Target, cytochrome c from an Acidobacteriota bacterium: MKRFAKASEFVFLTFLLATGWAGLSASSAQAKEPASTVFDAKCAMCHAKDGSGNTPMGKNMKVPDFRSKAVQSKSNADLATIIEKGKGMMPQYGSQFSKEEINDMVAYIRKLGAKK

Starting nanobody, numbered sequentially along the chain: QVKLQQSGGGLVQPGGSLRLSCAASESIFGRYAIGWYRQAPGNQRELVATITSGVNPSYADSVKGRFTISRDNAKNTVYLQMNNLEPGDTAVYYCNLYIERPDGSTYEYWGQGTQVTVSS

This is the structural model for those sequences.
């Protein structure tokens, strides 16, 4: 009796593992997500998926093209600081991302900037 | 087509508050960015507040700490709470919605504009 009630409550409270994957996706700050997935989710509305900045928001905010010399000539530390602290209308991400996640995003920005 | 219906606004004294609303005619899904813009006579339109899916809100320096953007998903409505209003906040305010659908298509919509006047 009591063991069934505890097991039933535990199963209801924990939700089945089959649905726990959605719960894990709802957990913020998942450090293991690929940088491309994070970029598409949190950055591409302004920077575009290709890093060009060719979106309505990106044009309104005058975001630079990641392929440009102006962006690619910045140091990794400078790019990391911009992501961490924000700049102008670009939000800060330091409260959402660890230093490691910010550095992974810098590496992804380099990858987008290397594309023709 | 999504229609954006704005409401709120009006005349207020300096230090007062107003809340602007922007109601979408249908559910917003996928990736989106919502912005509040303003345009005073003789000036270029400026972005003052944004909220995007999965990202913290952002504000222009001139309104930071006084304006708050928020969204009510159940009502498909976005708000701009404006506190401690100043004469320099006088403008027509526009909401803007940018949507990227799952098939990759993109759409942009503008509200009709709402006058805000801050005058003693």
């Amino acid at each position: 009796m009591k063991r069934f009630a505890k097991a039933s409550e535990f199963v209801f409270l924990t939700f089945l593992l089959a649905t726990g994957w959605a719960g894990l996706s709802a957990s913020s700050a998942q450090a293991k997500e690929p940088a491309s997935t994070v970029f598409d989710a949190k950055c591409a509305m302004c920077h575009a998926k290709d890093g060009s900045g060719n979106t309505p928001m990106g044009k309104n905010m005058k975001v630079p093209d990641f392929r440009s010399k102006a962006v690619q000539s910045k140091s990794n530390a400078d790019l990391a600081t911009i992501i961490e602290k924000g700049k102008g209308m670009m939000p800060q991400y330091g409260s959402q991302f660890s230093k490691e996640e910010i550095n992974d995003m810098v590496a992804y920005i380099r990858k987008l900037g290397a594309k023709k | 087509q999504v229609k954006l219906q704005q409401s709120g606004g009006g005349l207020v004294q300096p230090g007062g508050s107003l809340r602007l609303s922007c109601a979408a005619s249908e559910s917003i899904f996928g990736r989106y960015a919502i912005g509040w813009y303003r345009q005073a006579p003789g000036n270029q339109r400026e972005l003052v507040a944004t909220i995007t899916s999965g990202v913290n809100p952002s504000y222009a320096d001139s309104v930071k700490g006084r304006f708050t953007i928020s969204r009510d998903n159940a009502k498909n409505t976005v708000y701009l709470q404006m506190n401690n209003l100043e004469p320099g906040d006088t403008a027509v305010y526009y909401c803007n919605l940018y949507i990227e659908r799952p098939d990759g298509s993109t759409y942009e919509y503008w509200g009709q504009g709402t006058q805000v006047t801050v005058s003693s």

All structures and binding effects described here are computed predictions, not measurements.

## Round 1: R31→I

Q: The nanobody's R31, in CDR1, hydrogen-bonds to the backbone of target D40 and rests on target M45. Does R31→I make this binder stickier?

A: No, it is predicted to be less sticky, so the starting design remains the parent sequence. No reliable pose emerges, which leaves the cause uncertain.

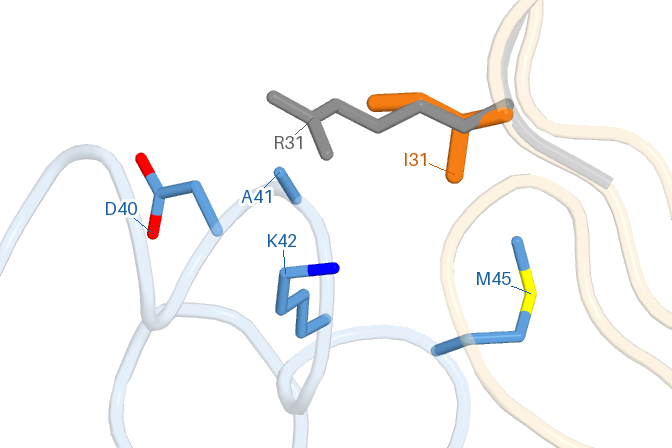
R31→I near target D40, A41, K42 and M45, with the old side chain gray, the new one orange and target residues blue. Here and below, any dashes link polar atoms that lie close in one sampled model; only those that persist from model to model count as bonds in the text.

## Round 2: T50→M and T52→I

Q: In CDR2, T50 touches target M57 and T52 touches target M45. Is a variant with T50→M and T52→I worth pursuing?

A: Yes, it is predicted to bind far better and becomes the parent sequence. M50 meets target M61, while I52 grazes target M45 and C46. Binder G54 and N56 gain hydrogen bonds to target Q96 and S95, respectively. Greasier side chains probably suit this methionine-rich surface, though this round cannot separate the two substitutions.

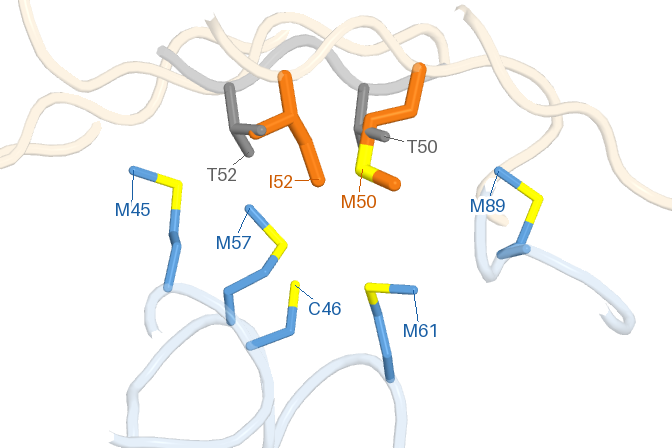
T50→M and T52→I with target M45, C46, M57, M61 and M89.

## Round 3: Y98→E

Q: Y98, in CDR3, lies against target M45, P56 and M57. With Y98→E, is binding tightened or loosened?

A: Tightened, according to the prediction, and E98 joins the parent sequence. It still touches target M45 and P56 and adds a hydrogen bond to the M57 backbone, which may explain the gain. Meanwhile, binder R31 trades its hydrogen bond for packing against target D40 and A41, close to the like-charged K49.

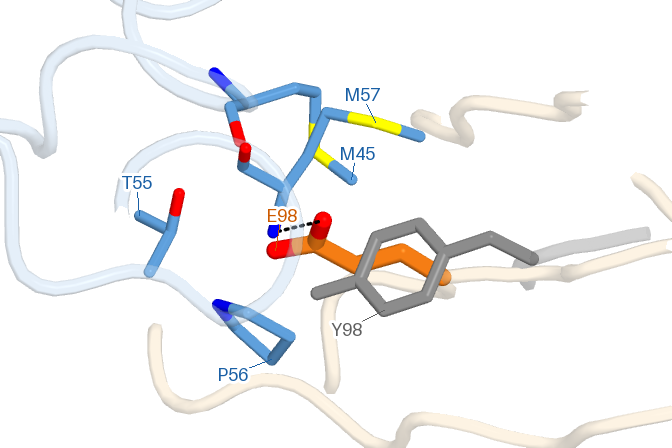
Y98→E with target M45, T55, P56 and M57.

## Round 4: T106→I

Q: T106, in CDR3, only brushes target P56. Would T106→I be expected to raise or lower binding?

A: Raise it, most likely, and I106 is carried forward. Isoleucine settles against target M45, T55 and P56. The larger nonpolar side chain probably covers a patch that threonine leaves open.

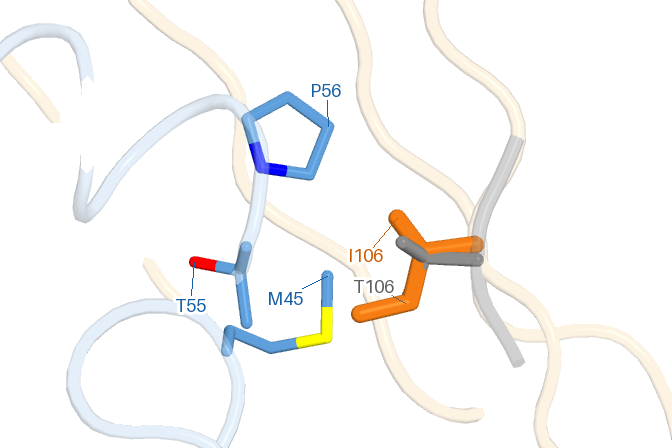
T106→I with target M45, T55 and P56.

## Round 5: E100→L

Q: E100, in CDR3, forms a salt bridge with target K49. Would the E100→L variant lose grip?

A: No, its predicted grip stays about the same, and the parent sequence keeps E100. Leucine lies against target A44, M45 and K49. Binder R45 and P102 gain backbone hydrogen bonds to the target, while E98 loses its bond. These gains and losses may roughly cancel.

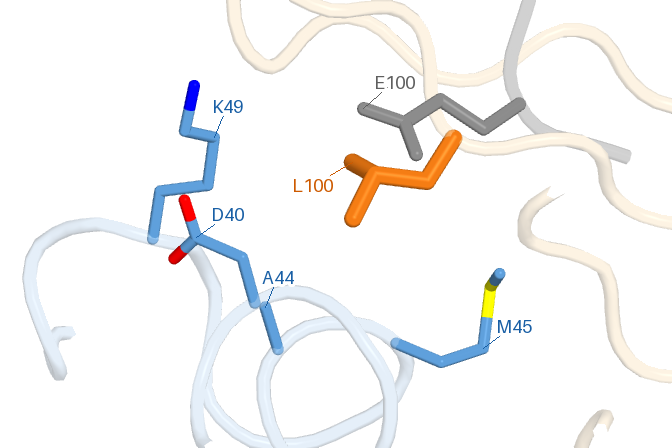
E100→L with target D40, A44, M45 and K49.

## Round 6: N56→S

Q: N56, in CDR2, hydrogen-bonds to target S95 and, through its backbone, to Q96. Does the N56→S variant bind more tightly than the parent sequence?

A: No, about as tightly in the model, so N56 stays. Serine only skims target P91, Q92, S95 and Q96, suggesting that the lost bonds contribute little.

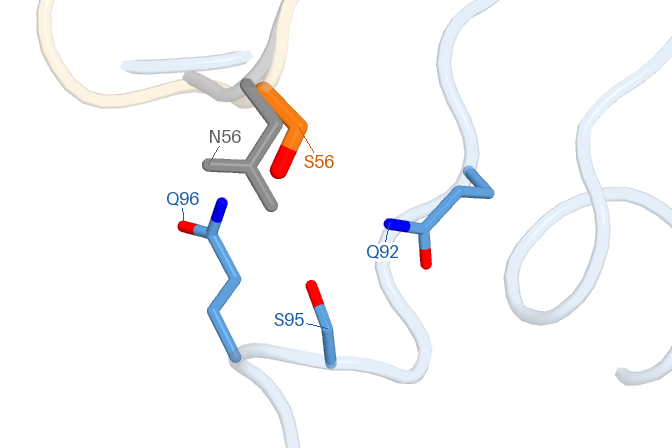
N56→S with target Q92, S95 and Q96.

## Round 7: R31→I

Q: R31 now rests on target D40 and A41, near K49. Does R31→I make the current parent sequence stickier?

A: No, far less sticky by prediction, and R31 stays. Isoleucine touches target A41 and M45 but not D40. Losing a long, positive side chain beside that acidic residue may outweigh any relief from repulsion by K49.

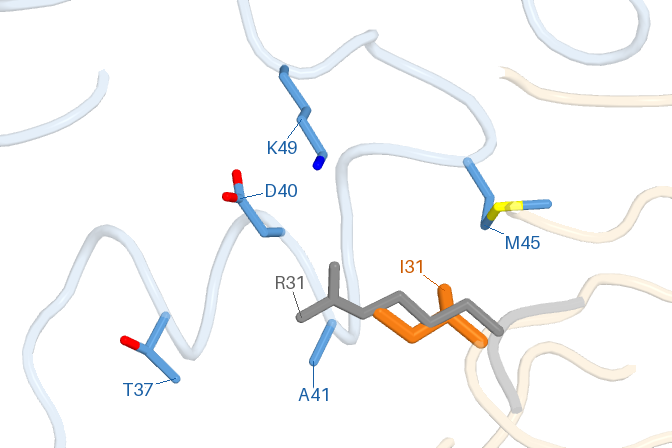
R31→I with target T37, D40, A41, M45 and K49.

## Round 8: M50→T and E100→L

Q: M50 now contacts target M57, M61, M89 and P91, and E100 pairs with target K49. Is combining M50→T with E100→L worth pursuing?

A: No, it is predicted to bind worse, and neither is kept. T50 reaches only target M57, L100 touches target M45 and K49, and the CDR2 bonds gained in round 2 disappear. Since E100→L alone is about neutral, the likelier cause is threonine's failure to fill the methionine cluster.

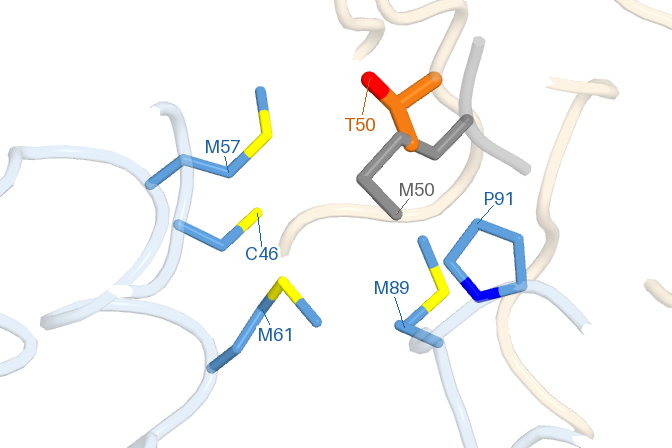
M50→T with target C46, M57, M61, M89 and P91.

## Round 9: S53→W

Q: S53, in CDR2, makes only glancing contact with target A41. With S53→W, is binding tightened or loosened?

A: Loosened, the model suggests, so S53 remains. Despite its bulk, tryptophan also just grazes target A41. The contacts do not explain the loss.

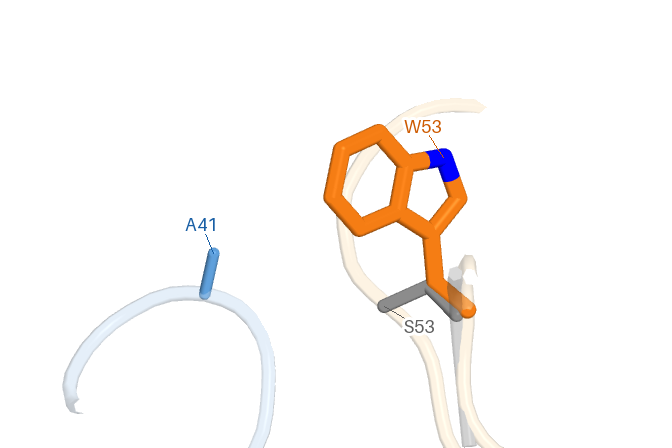
S53→W beside target A41.

## Round 10: S58→D

Q: S58, in CDR2, hydrogen-bonds to the backbone of target M89 and touches P91. Would S58→D be expected to raise or lower binding?

A: Lower it, and by a lot, so S58 stays. Aspartate still touches target P91 but loses the hydrogen bond, and binder G54 loses its bond to target Q96. Serine's hydroxyl probably donates to a backbone carbonyl, which a charged aspartate cannot do.

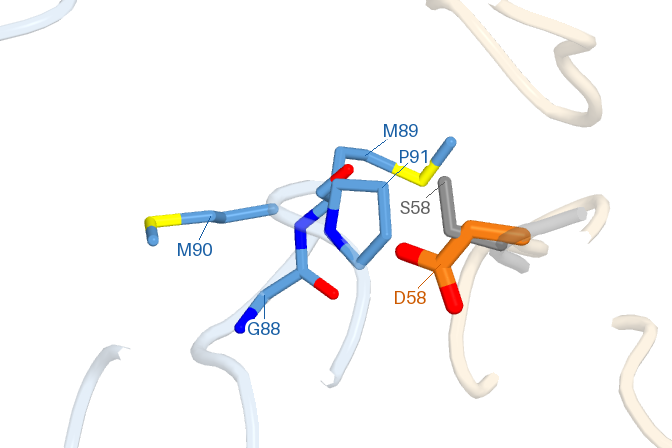
S58→D with target G88, M89, M90 and P91.

## Round 11: S53→I and I106→G

Q: S53 skims target A41, while I106 covers target M45, T55 and P56. With S53→I and I106→G, would the binder lose grip?

A: Yes, its predicted grip loosens greatly, and both are dropped. I53 still only skims target A41, and G106 scarcely reaches target P56. Lost packing at 106 would fit round 4, but either substitution could contribute.

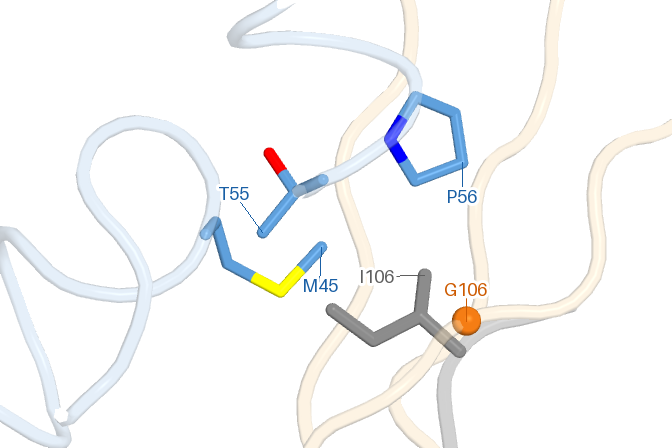
I106→G with target M45, T55 and P56.

## Round 12: E108→I

Q: E108, in CDR3, leans on target P56. Does the E108→I variant bind more tightly than the parent sequence?

A: No, predicted binding is about equal, and E108 stays. Isoleucine leans on the same proline, so this contact seems not to depend on charge.

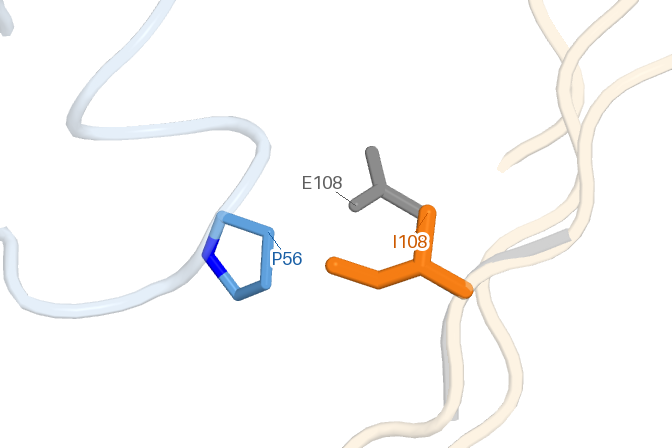
E108→I beside target P56, with the old binder laid onto the new pose.

## Round 13: Y59→L

Q: Y59, in CDR2, lightly brushes target G88 and M89. Does Y59→L make the binder stickier?

A: No, it is modelled as about equally sticky, and Y59 is retained. Leucine brushes the same residues, and although binder S58 gains contact with target M89, position 59 appears peripheral.

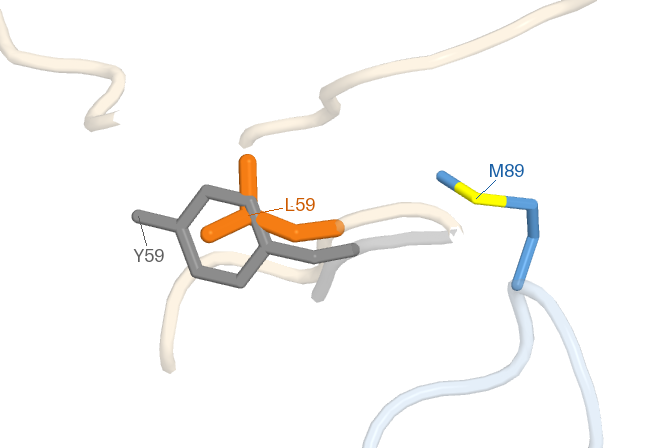
Y59→L beside target M89.

## Round 14: S53→G

Q: S53 hardly meets target A41. Is the S53→G variant worth pursuing?

A: No, it is predicted to bind worse, so serine stays. Glycine keeps the faint contact, and binder M50 even adds one with target C46. With both larger and smaller residues losing ground, serine may help shape the loop, though the contacts do not show this.

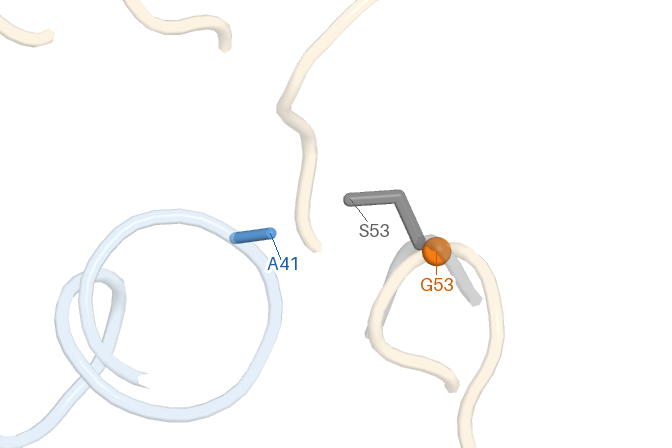
S53→G beside target A41.

## Round 15: R31→E

Q: R31 lies against target D40 and A41, with the positive K49 nearby. With R31→E, is binding tightened or loosened?

A: Greatly loosened in the prediction, and R31 stays. Glutamate touches only target A41 and forms no salt bridge with K49. Like isoleucine, it gives up target D40, which may also repel it.

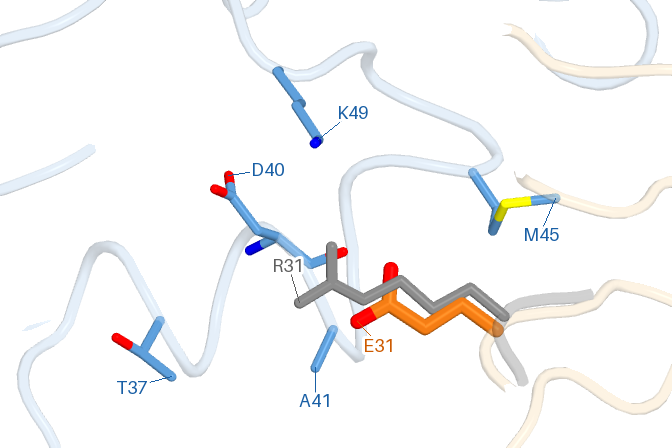
R31→E with target T37, D40, A41, M45 and K49.

## Round 16: R31→S

Q: Would R31→S, replacing the arginine that rests on target D40 and A41, be expected to raise or lower binding?

A: Lower it sharply, so the parent sequence stands. Serine merely grazes target M45. Nonpolar, acidic and small polar replacements all fare badly, suggesting that arginine's reach, its charge or both matter.

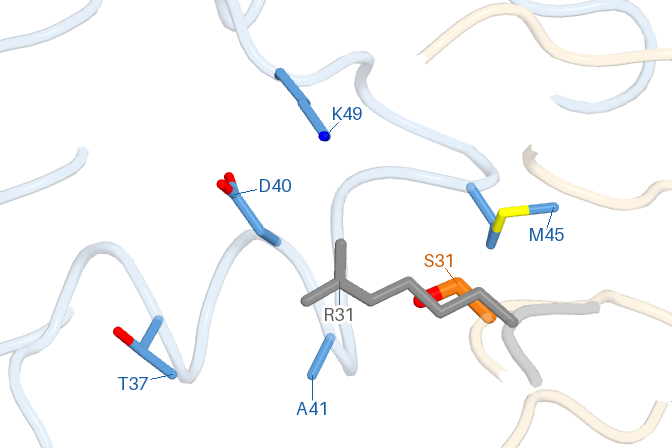
R31→S with target T37, D40, A41, M45 and K49.

## Round 17: I52→E

Q: I52, in CDR2, presses against target M45. Would the I52→E variant lose grip?

A: Yes, its predicted grip is far looser, and I52 stays. Glutamate only skirts target K42, M45, C46, P91 and Y93. Binder M50 loses target M89, and binder G54 loses its bond to target Q96. A charge probably sits poorly in this largely nonpolar pocket.

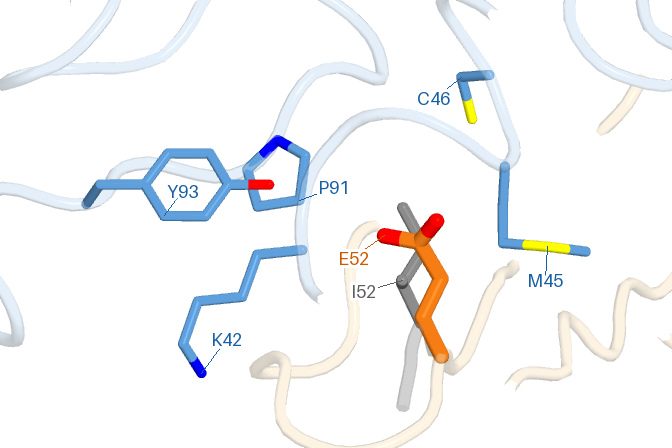
I52→E with target K42, M45, C46, P91 and Y93.

## The best design

The best design carries T50→M, T52→I, Y98→E and T106→I. It has a confidently modelled interface and is predicted to bind far better than the start.

Its sequence: QVKLQQSGGGLVQPGGSLRLSCAASESIFGRYAIGWYRQAPGNQRELVAMIISGVNPSYADSVKGRFTISRDNAKNTVYLQMNNLEPGDTAVYYCNLEIERPDGSIYEYWGQGTQVTVSS

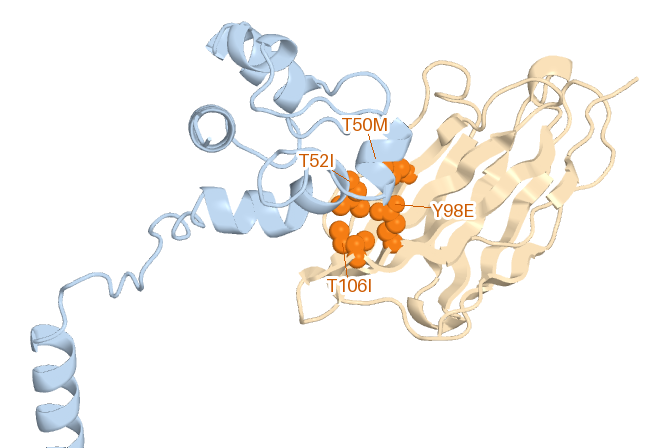
The final complex, with the target pale blue, the binder pale orange and side chains that differ from the start as orange spheres.

## What this target wants

The predictions favor nonpolar side chains against the target's methionine-rich surface: binder M50 among target M57, M61, M89 and P91, I52 on M45, and I106 across M45, T55 and P56. Around these, they favor binder R31 beside target D40, S58 bonding to the target M89 backbone, and E98 bonding to the target M57 backbone. Serine is also preferred at binder position 53, for unclear reasons.

Binder Y37 (on target N60), L47 (on target M61 and M89) and V55 (on target K42, P91 and Y93) also line the interface but are untested. Binder positions 56, 59, 100 and 108 each tolerate the replacement tried, without predicted gain.

The predictions argue against replacing R31 or S53, placing an acidic residue at 52 or 58, and probably against shrinking the side chains at 50 or 106.